# Mutating a nanobody against a Uma2 family endonuclease

The target is a bacterial Uma2 family endonuclease.

Target sequence: MFLAIERHVEANKLGEVFFAPVDVVLDEKNVVQPDLVFVSAANAGLLERRGIIGPPDLLVEIISASSLRRDRYDKRELYARFAVKEYWLADVANRSLEVLTLKPAAYQLLSCATNAGRIRSEVLPGFELDLASLD

Starting nanobody, numbered sequentially along the chain: QVQLQESGGGLVQPGGSLRLSCAASGLTFRNTIMSWYRQAPGKERELVATTYGSSGTTQYADSVKGRFTISRDNAKNTVSLQMNSLKPEDTAVYYCNLLSYRGGVLDAYWGQGTQVTVSS

Predicted complex (target, then binder):
């Protein structure tokens, strides 16, 4: 999944992709370390040598047992508060991917797939990923 | 040492406008987050507007969207807040805030505040 995102971004010159570990500074109390970050070319001013200074266009989190339900709800609310345009939740154990897009009040589900199926993204135009192709 | 100096506060009638300015010194400003916060008496300090990095990406509290505009001038090391269509509920002390992130260390700096009063 992550390599597919990076290839698409590079091929279409959409911006930059960063894999963990990477710091994203949202405010004094909220520095996060997502599993993948995409910063569009239009947002390149957020990029610094040692981190991303402000809300990126896309954050991806991989679900783990140690970061369960409360962290997922807190991060969803946090990223919406800072206007991160898309937030993806990847669950490797269940082979699922949810793409959330920001609307005025909260995130709404834009695309999702479980085991098989295609997902899409508004911040990554033309991107499609078939979960059946992932092993 | 980092110093932040706010200016531009004052008394204004409802529907009026004010422009706040914050001059920052003692830092390289390309890797900073600059924000305006406000605090009314008896209430907690709240975020009003933020500008990120050198690109000027901005965000606003819902209560001020469409009325306030944050801008930054990296050459002059200033951040400004243009406040239009002011309402009595905008009455507060407004604070300039600067966040610096260098080498994995986050430092926060605050100005002394400037009073904005919206009253007929």
């Amino acid at each position: 999944m992550f390599l597919a995102i990076e290839r698409h971004v590079e091929a279409n010159k959409l911006g930059e992709v960063f894999f963990a570990p990477v710091d994203v500074v949202l405010d004094e109390k909220n520095v996060v370390q997502p599993d993948l970050v995409f910063v569009s070319a239009a947002n390149a001013g957020l990029l610094e040598r040692r981190g991303i200074i402000g809300p990126p266009d896309l954050l991806v989190e991989i679900i783990s047992a140690s970061s369960l339900r409360r962290d997922r709800y807190d991060k969803r609310e946090l990223y919406a508060r800072f206007a991160v345009k898309e937030y993806w939740l990847a669950d490797v154990a269940n082979r699922s991917l949810e793409v959330l897009t920001l609307k005025p009040a909260a995130y709404q589900l834009l695309s999702c797939a479980t085991n098989a199926g295609r997902i899409r993204s508004e911040v990554l135009p033309g991107f499609e990923l078939d979960l059946a192709s992932l092993d | 040492q980092v110093q932040l100096q706010e200016s531009g506060g004052g008394l204004v009638q409802p529907g009026g406008s004010l422009r706040l300015s914050c001059a920052a010194s003692g830092l390289t400003f390309r890797n900073t987050i600059m924000s305006w916060y406000r605090q009314a008496p008896g209430k907690e300090r709240e975020l009003v507007a933020t500008t990120y990095g050198s690109s000027g990406t901005t965000q606003y509290a819902d209560s001020v969207k469409g009325r306030f505009t944050i801008s930054r001038d990296n050459a002059k090391n200033t951040v400004s807040l243009q406040m239009n269509s002011l309402k009595p509920e905008d009455t507060a002390v407004y604070y300039c805030n600067l966040l610096s992130y260098r080498g994995g260390v986050l430092d926060a700096y605050w100005g002394q505040g400037t009073q904005v009063t919206v009253s007929s």

All structures and binding outcomes here are computed predictions, not measurements.

## Round 1

What does Q59W, in the binder's CDR2 loop, do to the starting design?

Result: Predicted affinity decreases, and the parent sequence stays. Gln59 rests against target Phe82 and hydrogen-bonds to its backbone, whereas the tryptophan variant cannot be placed reliably. A bulky ring may be a poor substitute for that flexible amide.

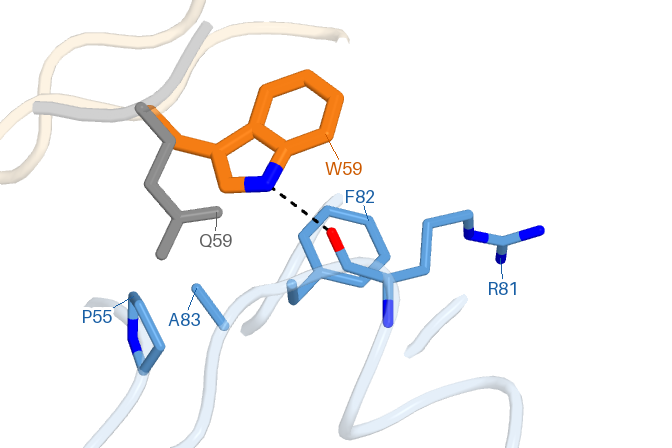
Q59W near target Pro55, Arg81, Phe82 and Ala83, with the old side chain gray, the new one orange and target residues blue. Each close-up shows one of several predicted models, with close polar atoms joined by dashes; the description keeps to bonds found in a majority of the models.

## Round 2

How do N31Q in CDR1 and G103A in CDR3 fare together?

Result: The pair scores far below the parent sequence and is dropped. Asn31 lies against target Glu48, and Gly103 grazes target Arg50. The variant has no dependable binding geometry, and neither mutation can be singled out.

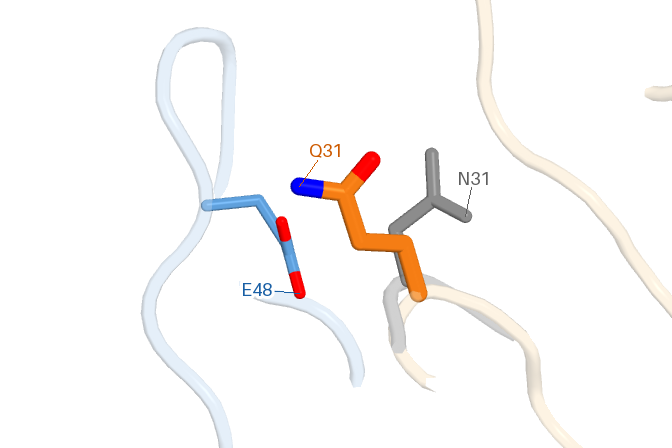
N31Q beside target Glu48, with the variant overlaid on the parent's pose.

## Round 3

What happens when G53L adds a side chain in CDR2?

Result: The modelled interaction gets much weaker, so Gly53 stays. This glycine only brushes target Gly45 and Ile53, and the leucine variant's placement is uncertain. A branched hydrophobic group may suit this part of the loop poorly.

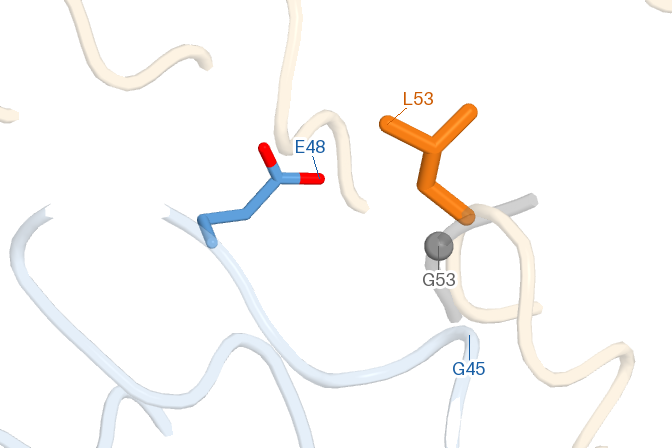
G53L superimposed on the parent's pose, near target Gly45 and Glu48.

## Round 4

What follows when S54G removes a side chain in CDR2?

Result: Predicted affinity increases, and S54G enters the parent sequence. Ser54 skims target Gly45, while glycine lightly touches both Gly45 and Leu46. Binder Asn31 gains packing against target Ile53, and binder Ser55 against target Leu46. Glycine's backbone freedom may let nearby residues settle closer.

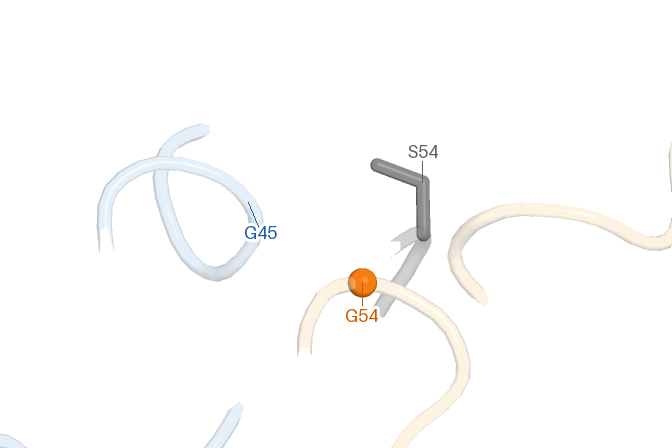
S54G beside target Gly45.

## Round 5

How does T57Q, a longer polar side chain in CDR2, compare?

Result: The variant is expected to be a stronger binder and becomes the parent sequence. Thr57 by now makes only glancing contact with target Asn43; Gln57 makes similarly faint contact with target Leu46 and Pro55. These contacts do not explain the gain.

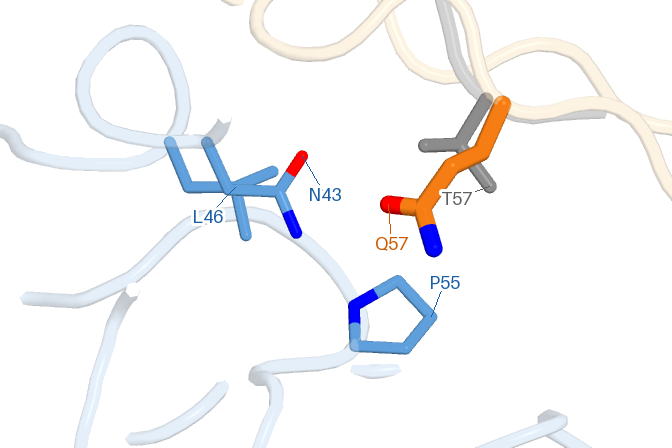
T57Q among target Asn43, Leu46 and Pro55.

## Round 6

What is the effect of shortening a CDR1 side chain with I33V?

Result: The mutation is expected to reduce affinity and is not kept. Ile33 sits against target Val25 and Ile53, while valine scarcely reaches Ile53. Binder Gln57 and Tyr101 gain hydrogen bonds to the target backbone at Pro55 and Arg50, respectively, but these apparently cannot replace the hydrophobic packing.

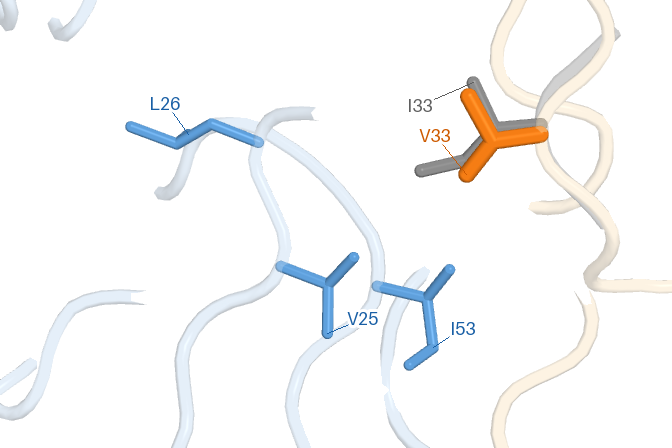
I33V facing target Val25, Leu26 and Ile53.

## Round 7

What comes of combining N31A in CDR1 with G53N in CDR2?

Result: The modelled interaction gets stronger, and both mutations join the parent sequence. Asn31 hydrogen-bonds to target Glu48 and the backbone of Gly45 and Leu46. Ala31 gives up those side-chain bonds, nestles against target Leu46 and Ile53, and bonds to Glu48 through its own backbone. Asn53 meets target Gly45, where glycine had no lasting contact.

Further hydrogen bonds link the backbones of binder Arg30 and Ser55 to target Glu48 and Asn43, respectively, and binder Gln57 to the target's Pro55 backbone. Both loops seem to fit better, though the credit cannot be divided here.

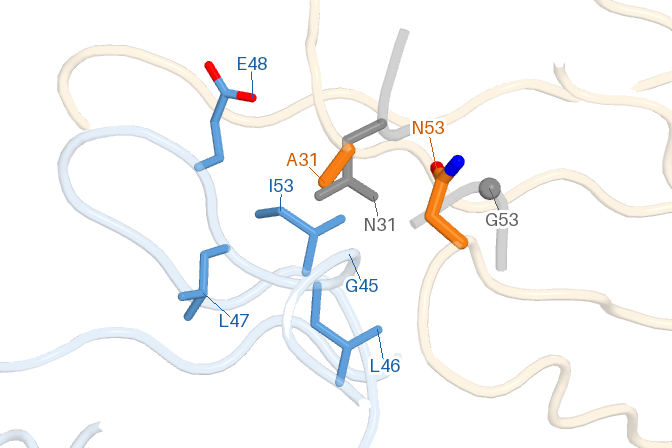
N31A and G53N alongside target Gly45 to Glu48 and Ile53.

## Round 8

What if Y101R and R102Y swap neighboring residues in CDR3?

Result: Predicted affinity decreases sharply, and the swap is discarded. Tyr101 hydrogen-bonds to target Asp23 and lies across Asp23, Val25, Gly51 and Ile53. Arg101 forms a salt bridge with Asp23 but loses the Val25 and Gly51 packing.

Tyr102 removes a positive charge near target Arg49 yet makes no stable contact, and binder Arg30 and Ala31 lose their backbone bonds to target Glu48. Better charge pairing apparently fails to offset these losses.

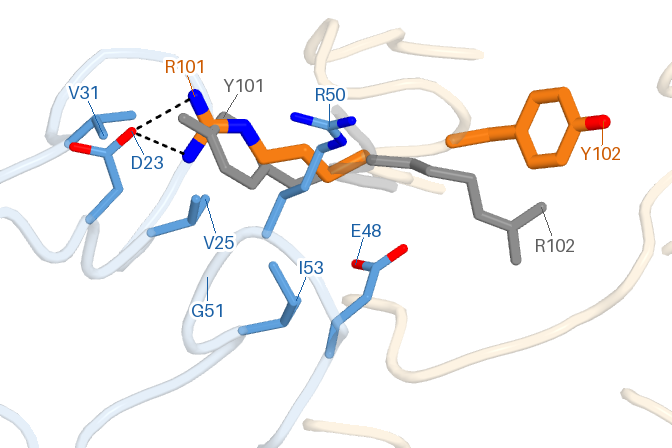
Y101R and R102Y with target residues including Asp23, Val25, Gly51 and Ile53.

## Round 9

How does I33V in CDR1 behave alongside Q59F in CDR2?

Result: This variant is expected to be a much weaker binder and is set aside. Val33 again loses hydrophobic packing. Phe59 leans on target Arg81 but cannot make glutamine's hydrogen bonds to the Arg81 and Phe82 backbone. Binder Asn53 also loses its packing against target Gly45. Both mutations plausibly contribute.

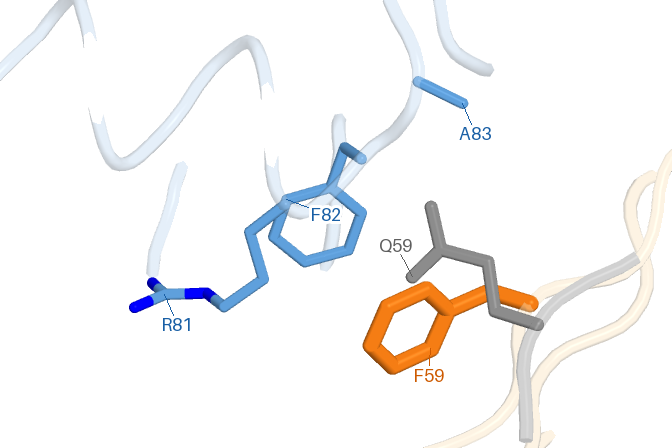
Q59F beside target Arg81, Phe82 and Ala83.

## Round 10

What does G54S, restoring serine in CDR2, do in the current parent sequence?

Result: It scores below the parent sequence, so glycine remains. Serine replaces light contacts with packing against target Asn43 and Leu46 and a hydrogen bond to Asn43. However, binder Arg30, Tyr52 and Ser55 lose hydrogen bonds to target Glu48, Leu26 and Asn43, respectively. As in round 4, glycine seems to help other residues fit.

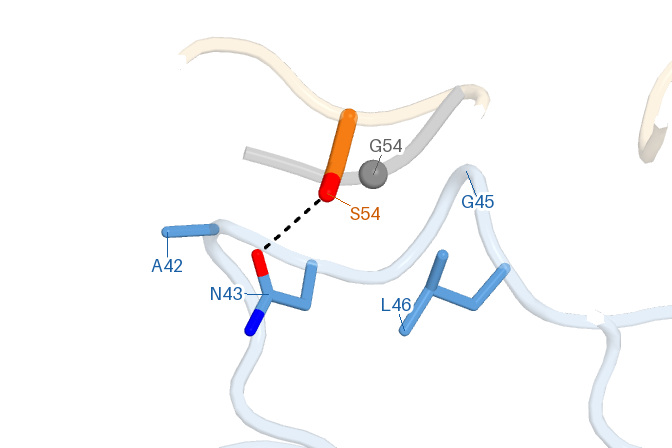
G54S near target Ala42, Asn43, Gly45 and Leu46.

## Round 11

What happens when Y52R exchanges a CDR2 ring for a positive charge?

Result: The mutation is expected to reduce affinity greatly and is rejected. Tyr52 lies over target Gly54 and Pro55 and hydrogen-bonds to the Leu26 backbone. No trustworthy arrangement emerges with arginine, suggesting that the site favors a flat ring with a polar tip.

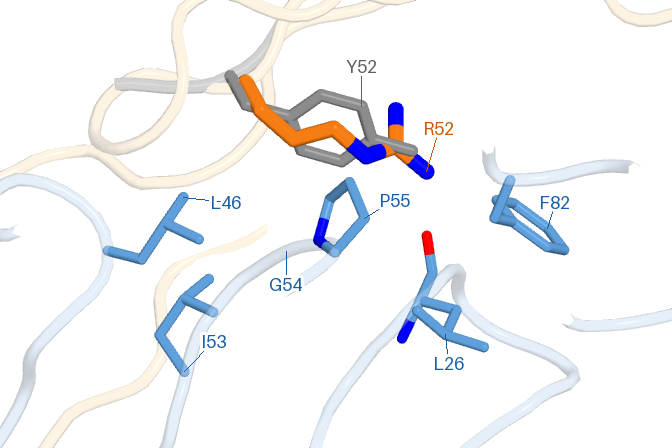
Y52R overlaid on the parent's pose, with target residues including Leu26, Gly54 and Pro55.

## Round 12

How does adding a hydroxyl in CDR1 with A31S play out?

Result: Predicted affinity is essentially unchanged, and Ala31 stays. Serine preserves alanine's contacts with target Leu46, Glu48 and Ile53 and adds hydrogen bonds to the Gly45 and Leu46 backbone. These may only repay the cost of taking the hydroxyl out of water.

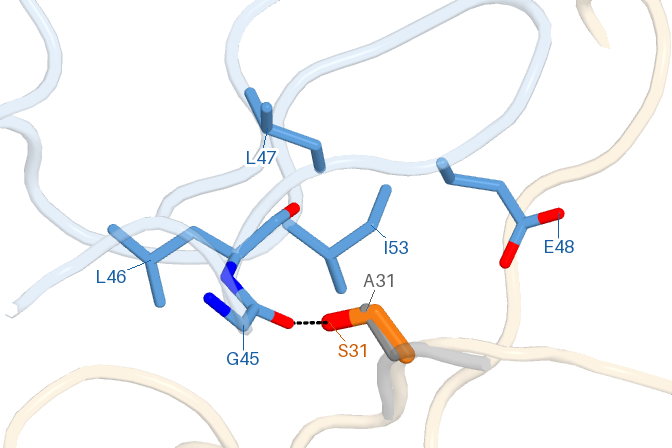
A31S alongside target Gly45 to Glu48 and Ile53.

## Round 13

What does a positive charge in CDR2, through Q57K, bring?

Result: The modelled interaction gets far weaker, and Gln57 is retained. Lysine keeps the hydrogen bond to the target's Pro55 backbone and adds packing there. In CDR1, however, Arg30 and Ala31 lose their backbone bonds to target Glu48, and Ala31 its packing against target Leu46. The cost may lie away from the mutation.

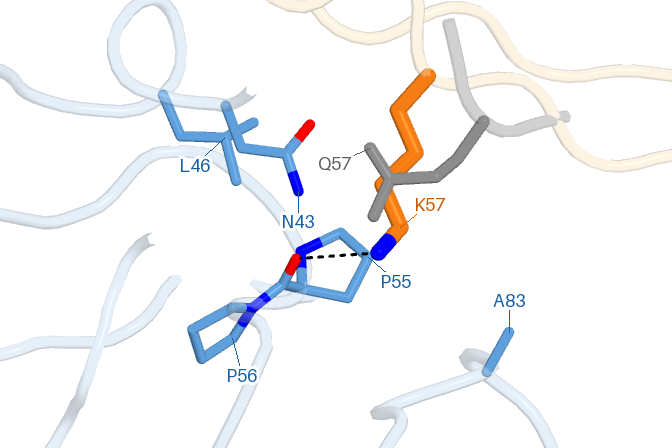
Q57K with target residues including Asn43, Leu46 and Pro55.

## Round 14

How does the binder respond to L99Y in CDR3?

Result: Predicted affinity decreases, leaving the parent sequence unchanged. Leu99 rests against target Asp27 and Glu28; tyrosine hydrogen-bonds to Glu28 but no longer packs against Asp27. CDR1 loses its backbone bonds to target Glu48, although binder Arg30 gains a salt bridge there. The larger ring may shift how the binder sits.

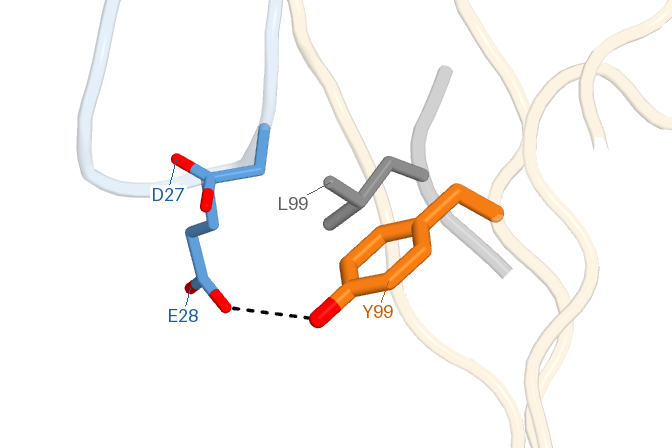
L99Y beside target Asp27 and Glu28.

## Round 15

What follows from T32L, a larger hydrophobic residue in CDR1?

Result: The variant scores far below the parent sequence and is dropped. Leucine presses against target Ile53, which threonine only grazes. Yet its neighbors Arg30 and Ala31 lose their backbone bonds to target Glu48, and Ala31 slips off target Leu46. The added bulk probably displaces the loop.

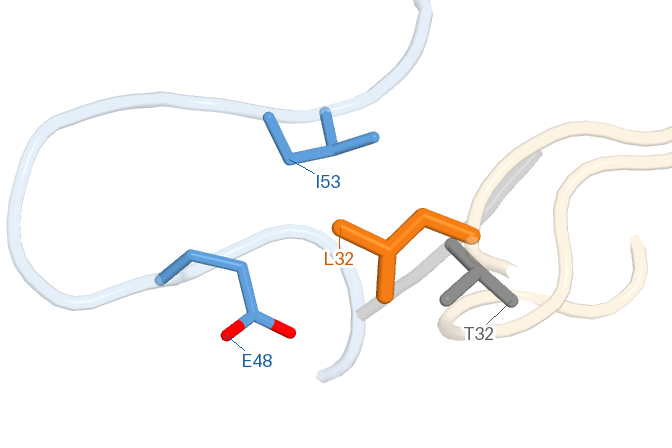
T32L near target Glu48 and Ile53.

## Round 16

What does L99F, a ring without a hydroxyl, do in CDR3?

Result: A much weaker binder is expected, so Leu99 stays. Like tyrosine, phenylalanine packs against target Glu28 but not Asp27, suggesting that branched leucine fits better than a ring. The contacts do not explain why the loss is so large.

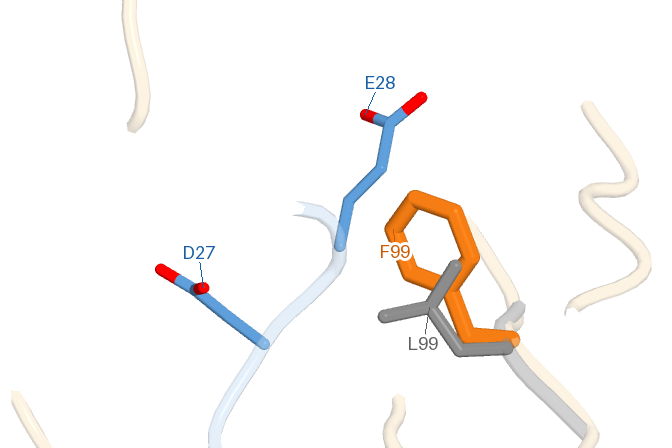
L99F facing target Asp27 and Glu28.

## Round 17

How do R30A in CDR1 and L106N in CDR3 act together?

Result: Predicted affinity decreases steeply, and neither is kept. Ala30 lacks arginine's backbone bond to target Glu48, and binder Ala31 loses its own. Asn106 trades leucine's packing against target Glu28 for a hydrogen bond to that residue's backbone. Either mutation, or both, could be responsible.

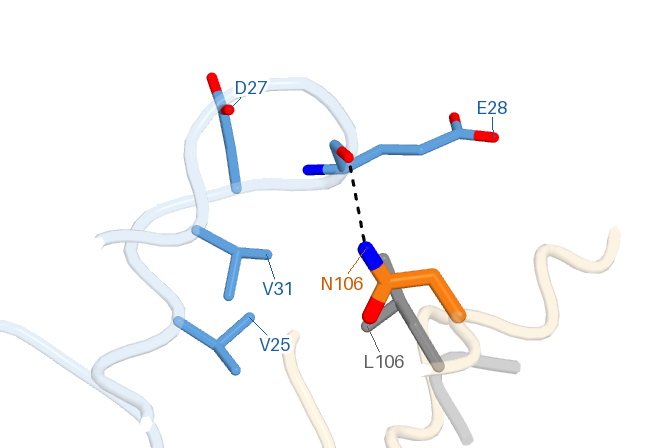
L106N among target Val25, Asp27, Glu28 and Val31.

## Round 18

What happens when A31N and G54S restore starting residues in CDR1 and CDR2?

Result: The modelled interaction gets much weaker, and the parent sequence stands. Asn31 hydrogen-bonds to target Glu48 and the Leu47 backbone but lacks alanine's packing against Leu46. Ser54 again bonds to target Asn43, with the same losses elsewhere as in round 10. The drop exceeds that of G54S alone, suggesting that Asn31 adds its own cost.

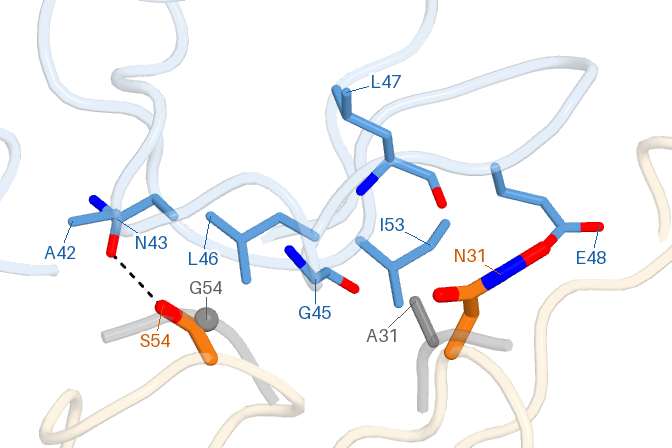
A31N and G54S with target residues including Asn43, Leu46, Leu47 and Glu48.

## The best design and what the target favors

The best design, from round 7, carries N31A, G53N, S54G and T57Q. Its predicted affinity is far above that of the starting nanobody, and its interface is modelled with confidence.

Final sequence: QVQLQESGGGLVQPGGSLRLSCAASGLTFRATIMSWYRQAPGKERELVATTYNGSGQTQYADSVKGRFTISRDNAKNTVSLQMNSLKPEDTAVYYCNLLSYRGGVLDAYWGQGTQVTVSS

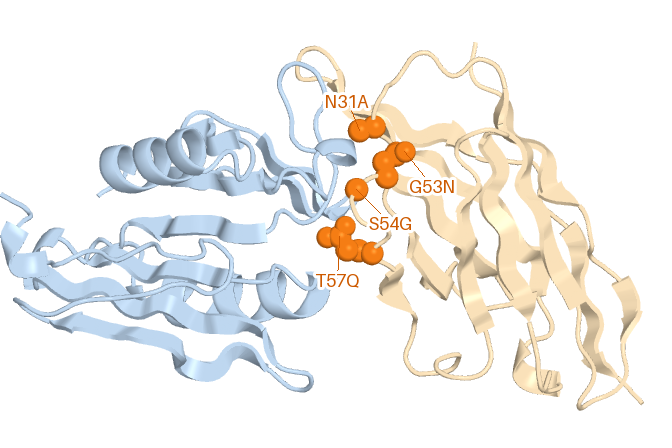
The whole final complex, with the target pale blue, the binder pale orange and side chains that differ from the start as orange spheres.

The predictions favor covering target Val25 and Ile53 with binder Ile33 and Tyr101, the tyrosine also bonding to target Asp23. Against target Asp27 and Glu28, they prefer leucine at binder position 99 to either aromatic residue tried. Binder Leu106 adds packing at Glu28, although it, like Tyr101, changes only in a paired mutation.

In CDR1, the predictions favor a small residue at position 31, alanine or serine, and threonine over leucine at 32, with the loop's backbone bonding to target Glu48. In CDR2, they favor glycine at 54, accommodate asparagine at 53, and prefer Tyr52, Gln57 and Gln59, whose neutral polar groups bond to the target backbone.

The predictions argue against positive charges at binder positions 52 and 57, rings at 59 and 99, leucine at 53 and a shorter side chain at 33. They also discourage adding a local contact at the expense of the hydrogen bonds and packing that seat the rest of the loops.